Student: The target is a MazF family transcriptional regulator from Alphaproteobacteria.

Target sequence: MTCKPGILVVVPFPFADLSFRKKRPVLALTFPDRYGDFIGLAITSVPTQENAMHLEPSDLIIGALPLPSWIRLDKVYTLGTESITRELAEVRPDVLVRIIRSTCAIVGLASAVTPL

Starting antibody Fv, numbered sequentially along each chain: VH: QVQLLESGGKLVKPGGSLRLSCAASGFSISMYLVIWIRQAPGKGLEWISYIDPANGSAIYADSLMGRFTISRDNAKNSLYLQMNSLRTEDTAVYYCARGRSFDDLDDSDDDDGMHWGQGTLVTVSS VL: DIVMTQSPLSLPVTPGEPASISCRSSQSYPKKRFTPVLEWYLQKPGQSPQLLIYLLDERDSGVPDRFSGSGSGTDFTLKISRVEAEDAGVYYCMQYRNYPRTFGGGTKVEIK

Folding the sequences together gives this model.
Amino acid sequence: MTCKPGILVVVPFPFADLSFRKKRPVLALTFPDRYGDFIGLAITSVPTQENAMHLEPSDLIIGALPLPSWIRLDKVYTLGTESITRELAEVRPDVLVRIIRSTCAIVGLASAVTPL
Amino acid sequence: QVQLLESGGKLVKPGGSLRLSCAASGFSISMYLVIWIRQAPGKGLEWISYIDPANGSAIYADSLMGRFTISRDNAKNSLYLQMNSLRTEDTAVYYCARGRSFDDLDDSDDDDGMHWGQGTLVTVSS
Amino acid sequence: DIVMTQSPLSLPVTPGEPASISCRSSQSYPKKRFTPVLEWYLQKPGQSPQLLIYLLDERDSGVPDRFSGSGSGTDFTLKISRVEAEDAGVYYCMQYRNYPRTFGGGTKVEIK
């Protein structure tokens, strides 16, 4: 299975103990590279205020998530498209841009500009 | 251990009011989707209300027509349902339930499953 | 609101035999490639309901593999490959495509 930026997919998730025992939704940020790898953001159903964005039903152009969900803007993963088991939803393009900008700011884009 | 305990169900007359309580233990009510679901005698399940965990906004099934108000008290780890202008069709067992959860970083909760209280019976009759 | 219609209303089954429960949605899920958020619940006699299946075909923790979900468009099915005595109860489907979430009317499975 393949992906594109803005698609919510389900993958066997690499938990902190590296177990991969459970499947979780992930937001794809990129197309697959030549090795079939894509970059994604983790999603949680636990209300998260820091470095997270709450995903409203109106933020989706198609599909749904089973639970109220937060995109973890600082939890970036490289994943293989062969791990994708299903597609759940697609976020609106303006929402995707906002997510990507927020993740970039967290990883240092904003701190590269020093005001006078 | 995860537990949900509903209380406050009783016999009330049509047009009356009643407040139901759901006491949660073993988890923080602010961290989960916690839901009121009802079941009229001999009938199916009806999802009726929850609080959006992101901002505390109340969400209701359209069938309630603004007669019910959901709220929570995070300090008491409790969910409430205020029912006004009660009608005979509101007669039901009212369940409090914790929705499924997932966490992107920790799989320490081996039971991602849904948890239900035992229910509390509300009877609306003359 | 999306209406979920279940059939049959009542299903007597001999232990060890398969069972199949149908759930029909009043609105189609928009594309087959996107997995419907459809769930199945069991309410055993005298008990609170329990979740069996989420995301169309994923078993909840502790649910035996004899339970399976499938479907697309408007038509969804729960199958029990070999019914056991403890499977008796009322089965409900529930959709979460749009607010509000809605349950089907229920299918009572009776062990004969």

Every structure and effect on binding here comes from computation, not experiment.

What happens with H:D52L, H:F102E, H:D107M and L:L55S, on the heavy (H:) and light (L:) chains?

Tutor: Target residues go unprefixed. H:D52 sits near the like-charged E56, H:F102 nestles among P25, I43 and L67, H:D107 pairs with R21, and L:L55 touches L88. The variant is expected to be a weaker binder, and the starting design remains the incumbent. No reliable pose emerges. Putting charge into a greasy site may contribute.

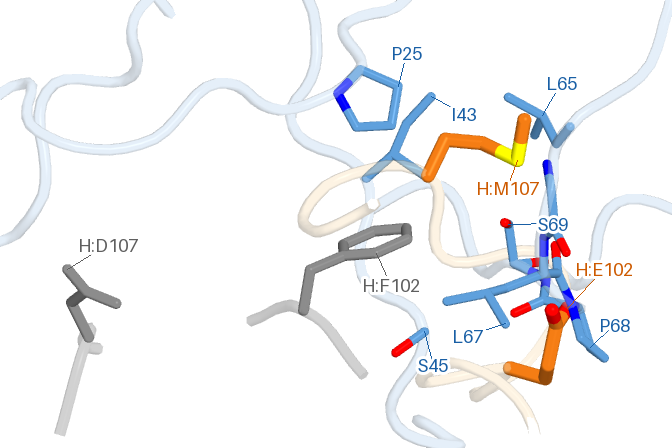
H:D107M and H:F102E overlaid on the earlier pose near P25, I43 and L67, with old side chains gray, new ones orange and target residues blue. These views use one predicted model apiece and draw its polar contacts as dashes; the text counts only contacts that most of the models share.

Student: What about H:R100Y, where the CDR-H3 arginine only grazes P66 and L67?

Tutor: Computed binding goes up, making this the incumbent. The tyrosine rests against L67, and H:F102 gains P66 while losing R24 and I43. A ring probably suits this nonpolar patch better than a charge.

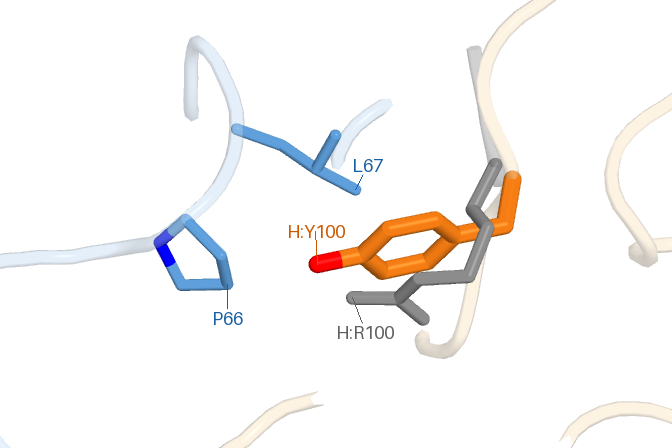
H:R100Y beside P66 and L67.

Student: And H:L33I, H:F102P, L:L55F and L:E58K?

Tutor: H:L33 touches P68, H:F102 and L:L55 both meet P66, and L:E58 forms salt bridges with K23 and R86. The predicted effect is strongly negative, so the incumbent stays. The pose is uncertain. Losing the aromatic ring and placing lysine beside positive residues are both plausible causes.

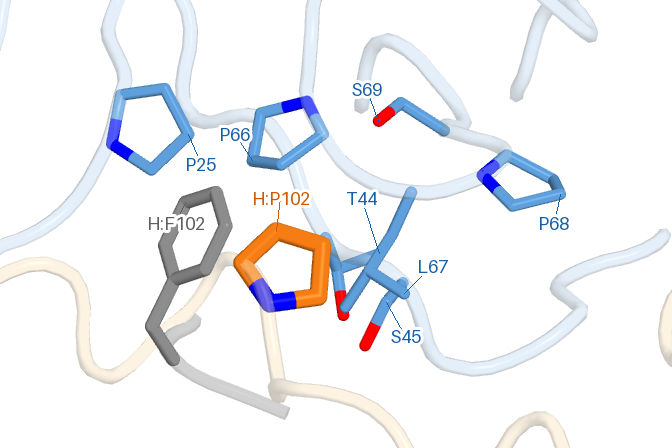
H:F102P near P25, S45 and L67.

Student: How do H:M31R and L:P36A fare? The CDR-H1 methionine touches V46 and P47, while the CDR-L1 proline has no lasting contact.

Tutor: They are predicted to stabilize the complex and are carried forward. H:R31 keeps V46, and L:A36 takes over contact with R86 from L:T35, which also loses its hydrogen bonds to E87. Removing proline may let the loop resettle, but neither mutation is tested alone.

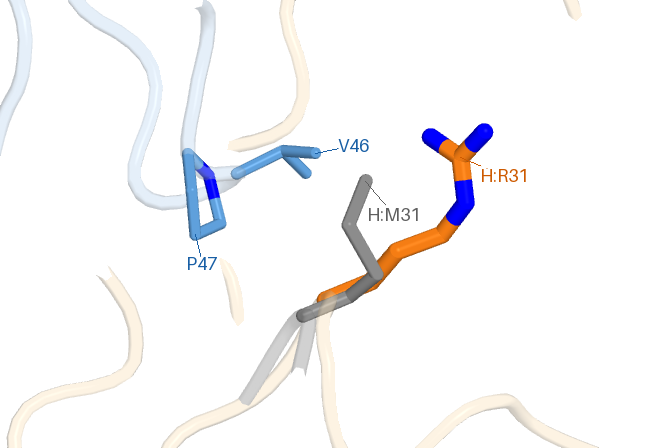
H:M31R beside V46 and P47.

Student: What does L:L55K do, replacing the CDR-L2 leucine against P66?

Tutor: It is predicted to weaken binding sharply and is dropped. No dependable pose remains. I infer that this nonpolar spot, with K23 and R24 nearby, tolerates positive charge poorly.

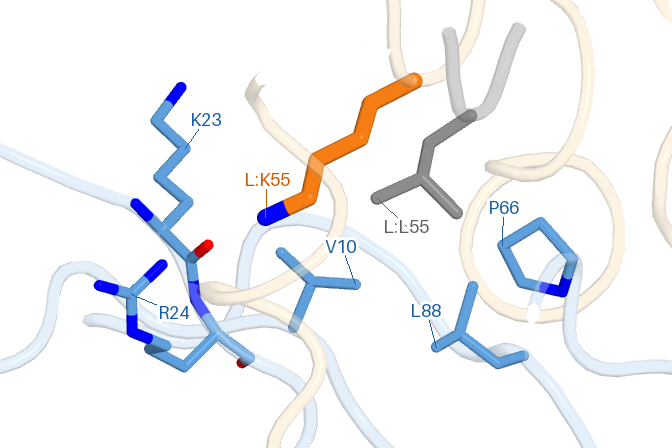
L:L55K overlaid on the earlier pose near V10, K23, R24 and P66.

Student: Suppose we combine H:D110I, L:F34L, L:L55G and L:R101Q?

Tutor: H:D110 skims K22, L:F34 lies among I62, G63 and E87 through A89, L:L55 touches P66, and L:R101 hydrogen-bonds to the P66 backbone. Computed binding goes down steeply, and the incumbent holds. The pose shifts, with H:I110 reaching V10, K23, P25 and P66. All three light-chain replacements lose contacts, which may outweigh that gain.

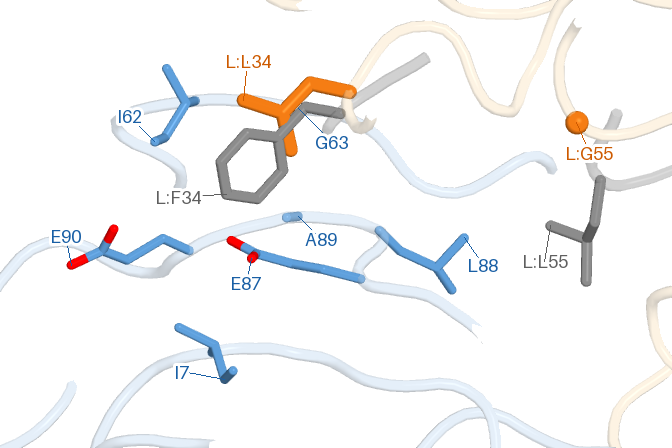
L:F34L and L:L55G, with I62, E87 and L88 drawn.

Student: And H:D112P, at an aspartate that forms salt bridges with K22 and R24?

Tutor: The predicted effect is neutral, so it is not adopted. Proline still touches K22. Both bridges vanish, but H:D106 pairs with R72 and H:L105 meets F13 and A42, perhaps compensating.

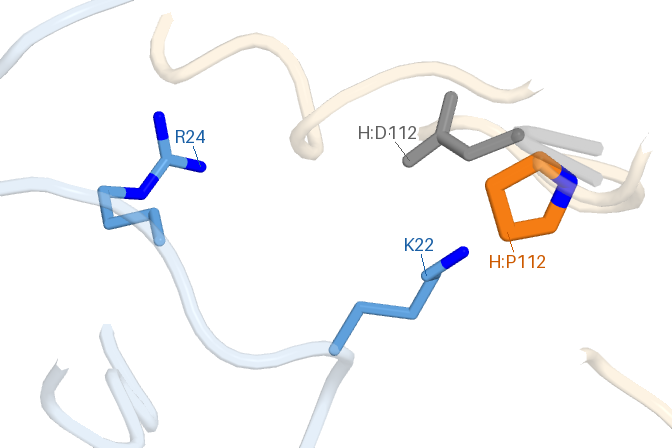
H:D112P beside K22 and R24.

Student: What of H:R31K with H:Y100R? The arginine touches V46, and the tyrosine P66 and L67.

Tutor: This is expected to be a much weaker binder and is discarded. Lysine keeps V46, but H:R100 hardly reaches L67, and H:F102 loses P66. Since H:R100Y helps on its own, reversing it is the likelier cause.

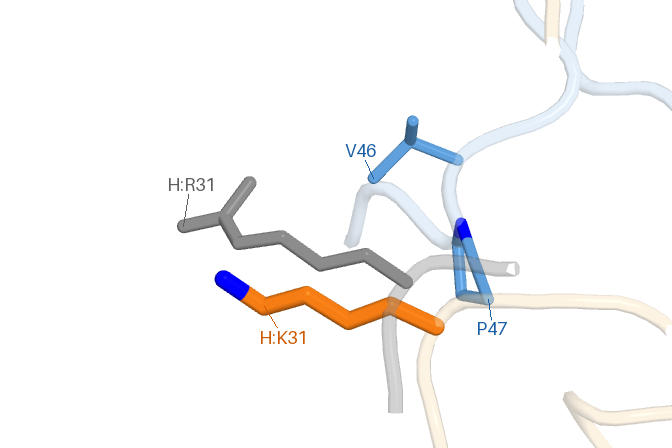
H:R31K beside V46 and P47.

Student: How about H:D103P? That CDR-H3 aspartate touches V46, and its backbone hydrogen-bonds to R24.

Tutor: It is predicted to strengthen binding and joins the incumbent. The R24 bond survives, and the H:D104 backbone gains one to T44, though H:S101 loses its bond to S45. Proline may hold the loop in a shape that fits.

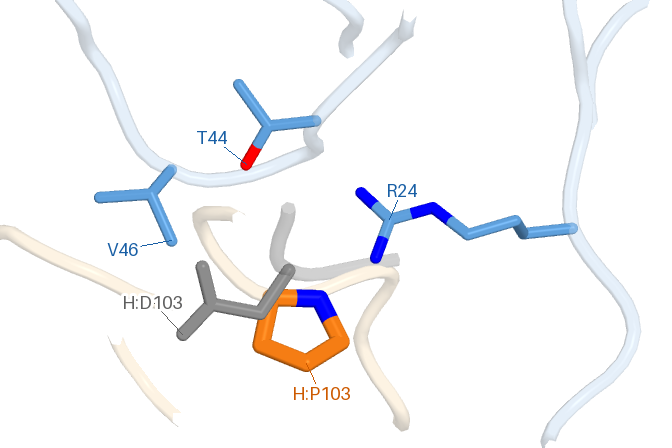
H:D103P near R24, T44 and V46.

Student: And L:F34L with L:Y54W? The phenylalanine meets I62 and E87 through A89, while the framework tyrosine brushes K22 and K23.

Tutor: The pair is predicted to destabilize the complex and is set aside. Tryptophan reaches P66, but leucine loses L88 and A89, possibly because it cannot span the patch as the ring does.

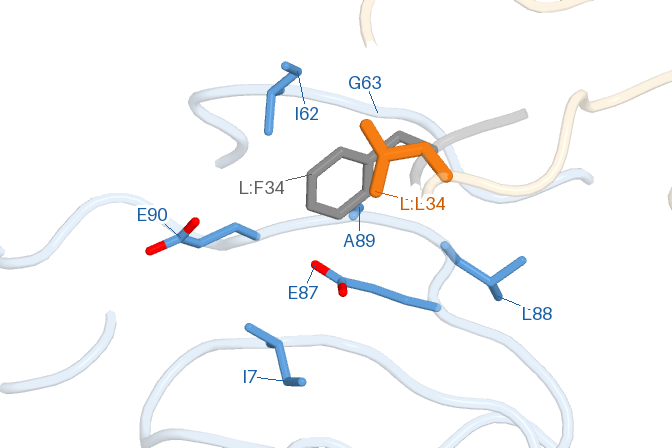
L:F34L near I62, E87, L88 and A89.

Student: What happens with H:F102L and L:Y54Q?

Tutor: H:F102 contacts R24, P25, T44, P66 and L67 and makes backbone hydrogen bonds with T44 and S45. L:Y54 is marginal, near K22 and K23. Computed binding goes far down, leaving the incumbent in place. Leucine retains only P25, L67 and a bond to S45, and glutamine makes no steady contact. An underfilled site at H:102 seems the likelier explanation.

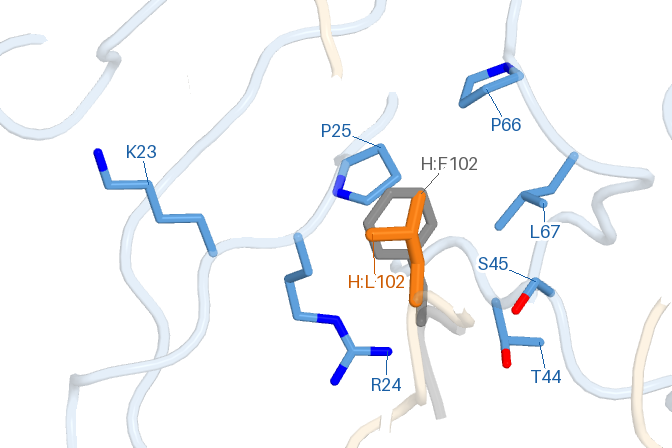
H:F102L among P25, T44, S45 and L67.

Student: What about H:L33Q, H:L105F, L:R33Y and L:Y96T?

Tutor: H:L33 touches P68, H:L105 lies against F13, A42, K75 and Y77, L:R33 pairs with E87, and L:Y96 covers A64 through P66. The predicted effect is negative, so none is kept. The new aromatics find F15 and the I62 patch respectively, but the E87 salt bridge goes, glutamine scarcely reaches P68, and threonine holds only P66. No single cause stands out.

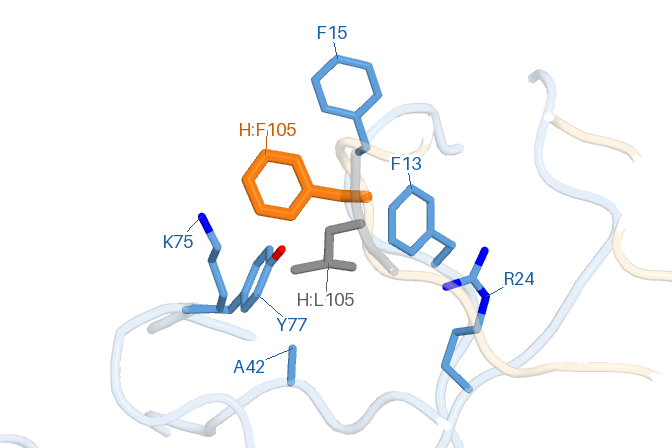
H:L105F near F13, F15, K75 and Y77.

Student: And H:S101R, H:L105E, L:L55P and L:Y96R?

Tutor: H:S101 grazes S45 and L67, H:L105 and L:Y96 sit as just described, and L:L55 touches V10, P66 and L88. This is expected to be a weaker binder, and the incumbent stands. H:R101 reaches V46, H:E105 pairs with R24, and L:R96 bonds to the P66 backbone. However, L:P55 loses V10 and L88, and H:F102 loses backbone bonds with T44 and S45. The new polar contacts may not repay those losses.

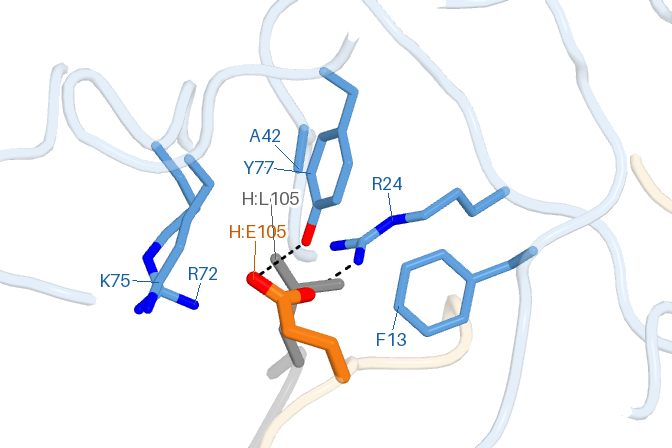
H:L105E near F13, R24 and Y77.

Student: How do H:F102W, H:S108E, L:V37A and L:R97Y fare?

Tutor: H:F102 occupies its site between P25 and L67, H:S108 has no stable partner, and both light-chain residues skim A64. The set is predicted to stabilize the complex and becomes the incumbent. Tryptophan keeps the backbone bonds and lies against S45, while H:E108 touches F15 and bonds to R21 through its backbone. The light-chain positions remain marginal. The larger ring may fill the site better, though the credit cannot be divided.

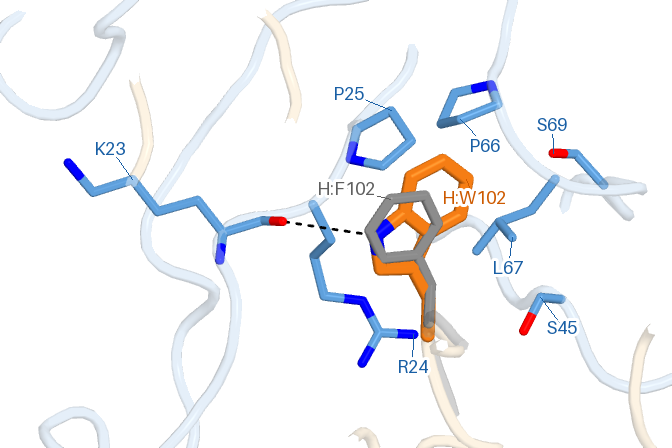
H:F102W among R24, P25, S45 and L67.

Student: What of H:S30M with H:Y100L? The serine brushes P47, and the tyrosine now touches K22, P66 and L67.

Tutor: They are predicted to weaken binding greatly and are left out. Methionine remains peripheral, leucine keeps only L67, and H:E108 and H:D110 lose their bonds to R21. Taken with the arginine results, this suggests H:100 needs a broad ring, beyond mere hydrophobicity.

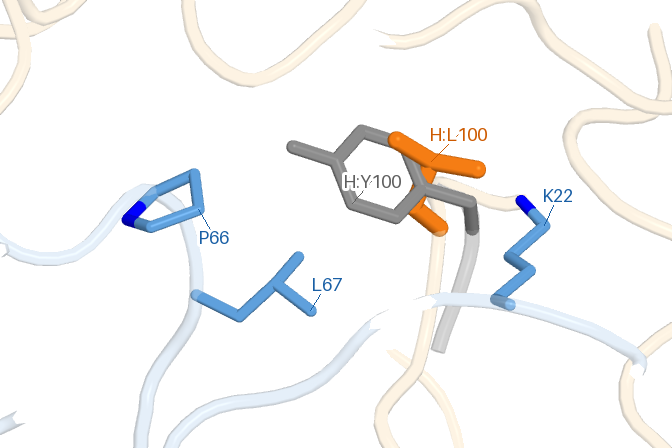
H:Y100L near K22, P66 and L67.

Student: And H:A54G, H:D112E, H:G113D and L:Y96L?

Tutor: H:A54 touches W70, H:D112 forms a salt bridge and hydrogen bonds with K22, H:G113 grazes K22, and L:Y96 covers A64 through P66. Computed binding goes up, giving a new incumbent. H:D113 takes over the salt bridge, while H:E112 lies along R21 and K22. Glycine and leucine make less contact than their predecessors. Extra acid beside this basic loop plausibly helps, but is not tested separately.

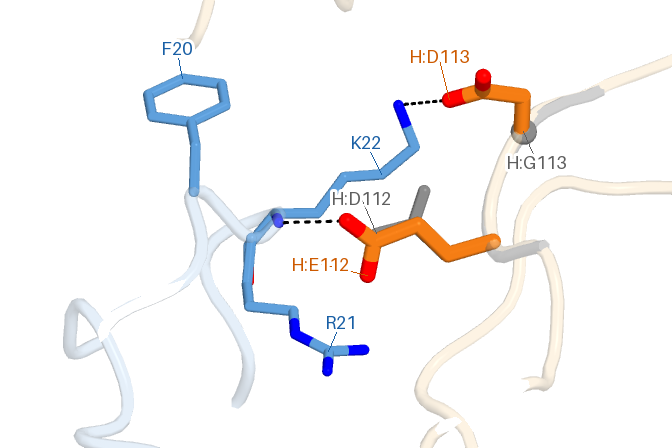
H:D112E and H:G113D near F20, R21 and K22.

Student: What about H:E108Y, L:F34I, L:E58W and L:R101W?

Tutor: H:E108 now just skims R21, L:F34 spans I7, I62, G63 and E87 through A89, L:E58 pairs with K23, and L:R101 bonds to the L65 backbone. The variant is predicted to destabilize the complex and is not retained. H:Y108 meets K22, and L:W58 meets V10, K23 and R86. Yet isoleucine loses I7, G63 and A89, and the K23 bridge and L65 bond disappear, which probably costs more than the added bulk returns.

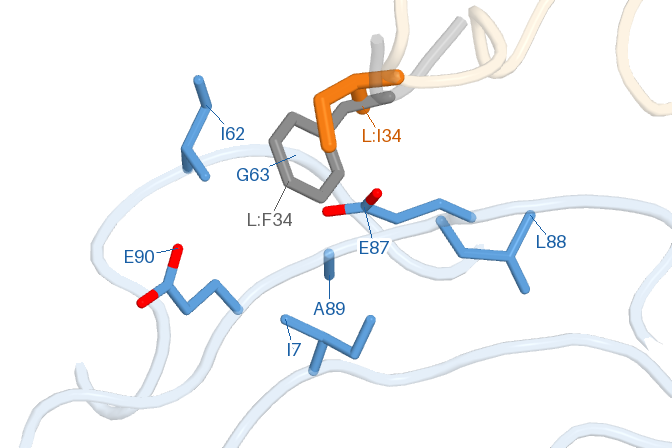
L:F34I near I7, I62, L88 and A89.

Student: Which design comes out best overall?

Tutor: The incumbent carrying H:M31R, H:A54G, H:R100Y, H:F102W, H:D103P, H:S108E, H:D112E, H:G113D, L:P36A, L:V37A, L:Y96L and L:R97Y. It is expected to be a far stronger binder than the start, and its interface is modelled with confidence.

Its sequence: VH: QVQLLESGGKLVKPGGSLRLSCAASGFSISRYLVIWIRQAPGKGLEWISYIDPGNGSAIYADSLMGRFTISRDNAKNSLYLQMNSLRTEDTAVYYCARGYSWPDLDDEDDDEDMHWGQGTLVTVSS VL: DIVMTQSPLSLPVTPGEPASISCRSSQSYPKKRFTAALEWYLQKPGQSPQLLIYLLDERDSGVPDRFSGSGSGTDFTLKISRVEAEDAGVYYCMQLYNYPRTFGGGTKVEIK

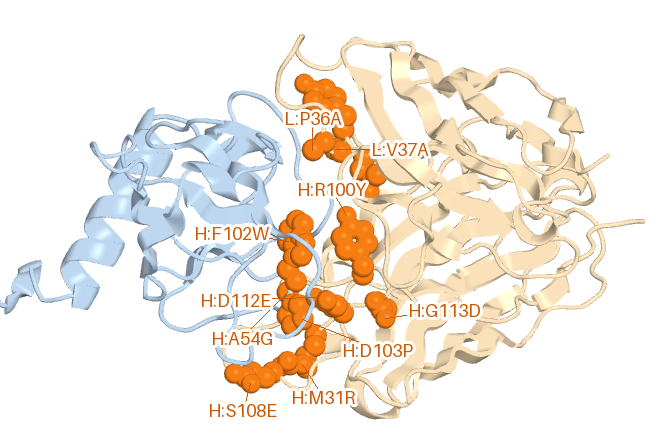
The whole final complex, with the target pale blue, the binder pale orange and side chains that differ from the start as orange spheres.

Student: So what does this target want from a binder?

Tutor: The predictions favor a large aromatic at H:102, between P25, P66 and L67, with backbone bonds to T44 and S45. Beside it they favor tyrosine at H:100 and proline at H:103, each supported by a single mutation. Nonpolar contact also comes from L:F34 at the I62 and L88 patch, L:L55 at V10, and H:L105 at F13 and F15.

Acids suit the basic residues: H:D104 and H:D106 at R72, H:D113 at K22, L:E58 at K23 and L:D57 at R86. Not every salt bridge matters equally, since H:D112P is predicted to be neutral.

The predictions argue most directly against lysine at L:55 and arginine at H:100. They also disfavor giving up the ring at H:102 or L:34, although that evidence comes from combined mutations.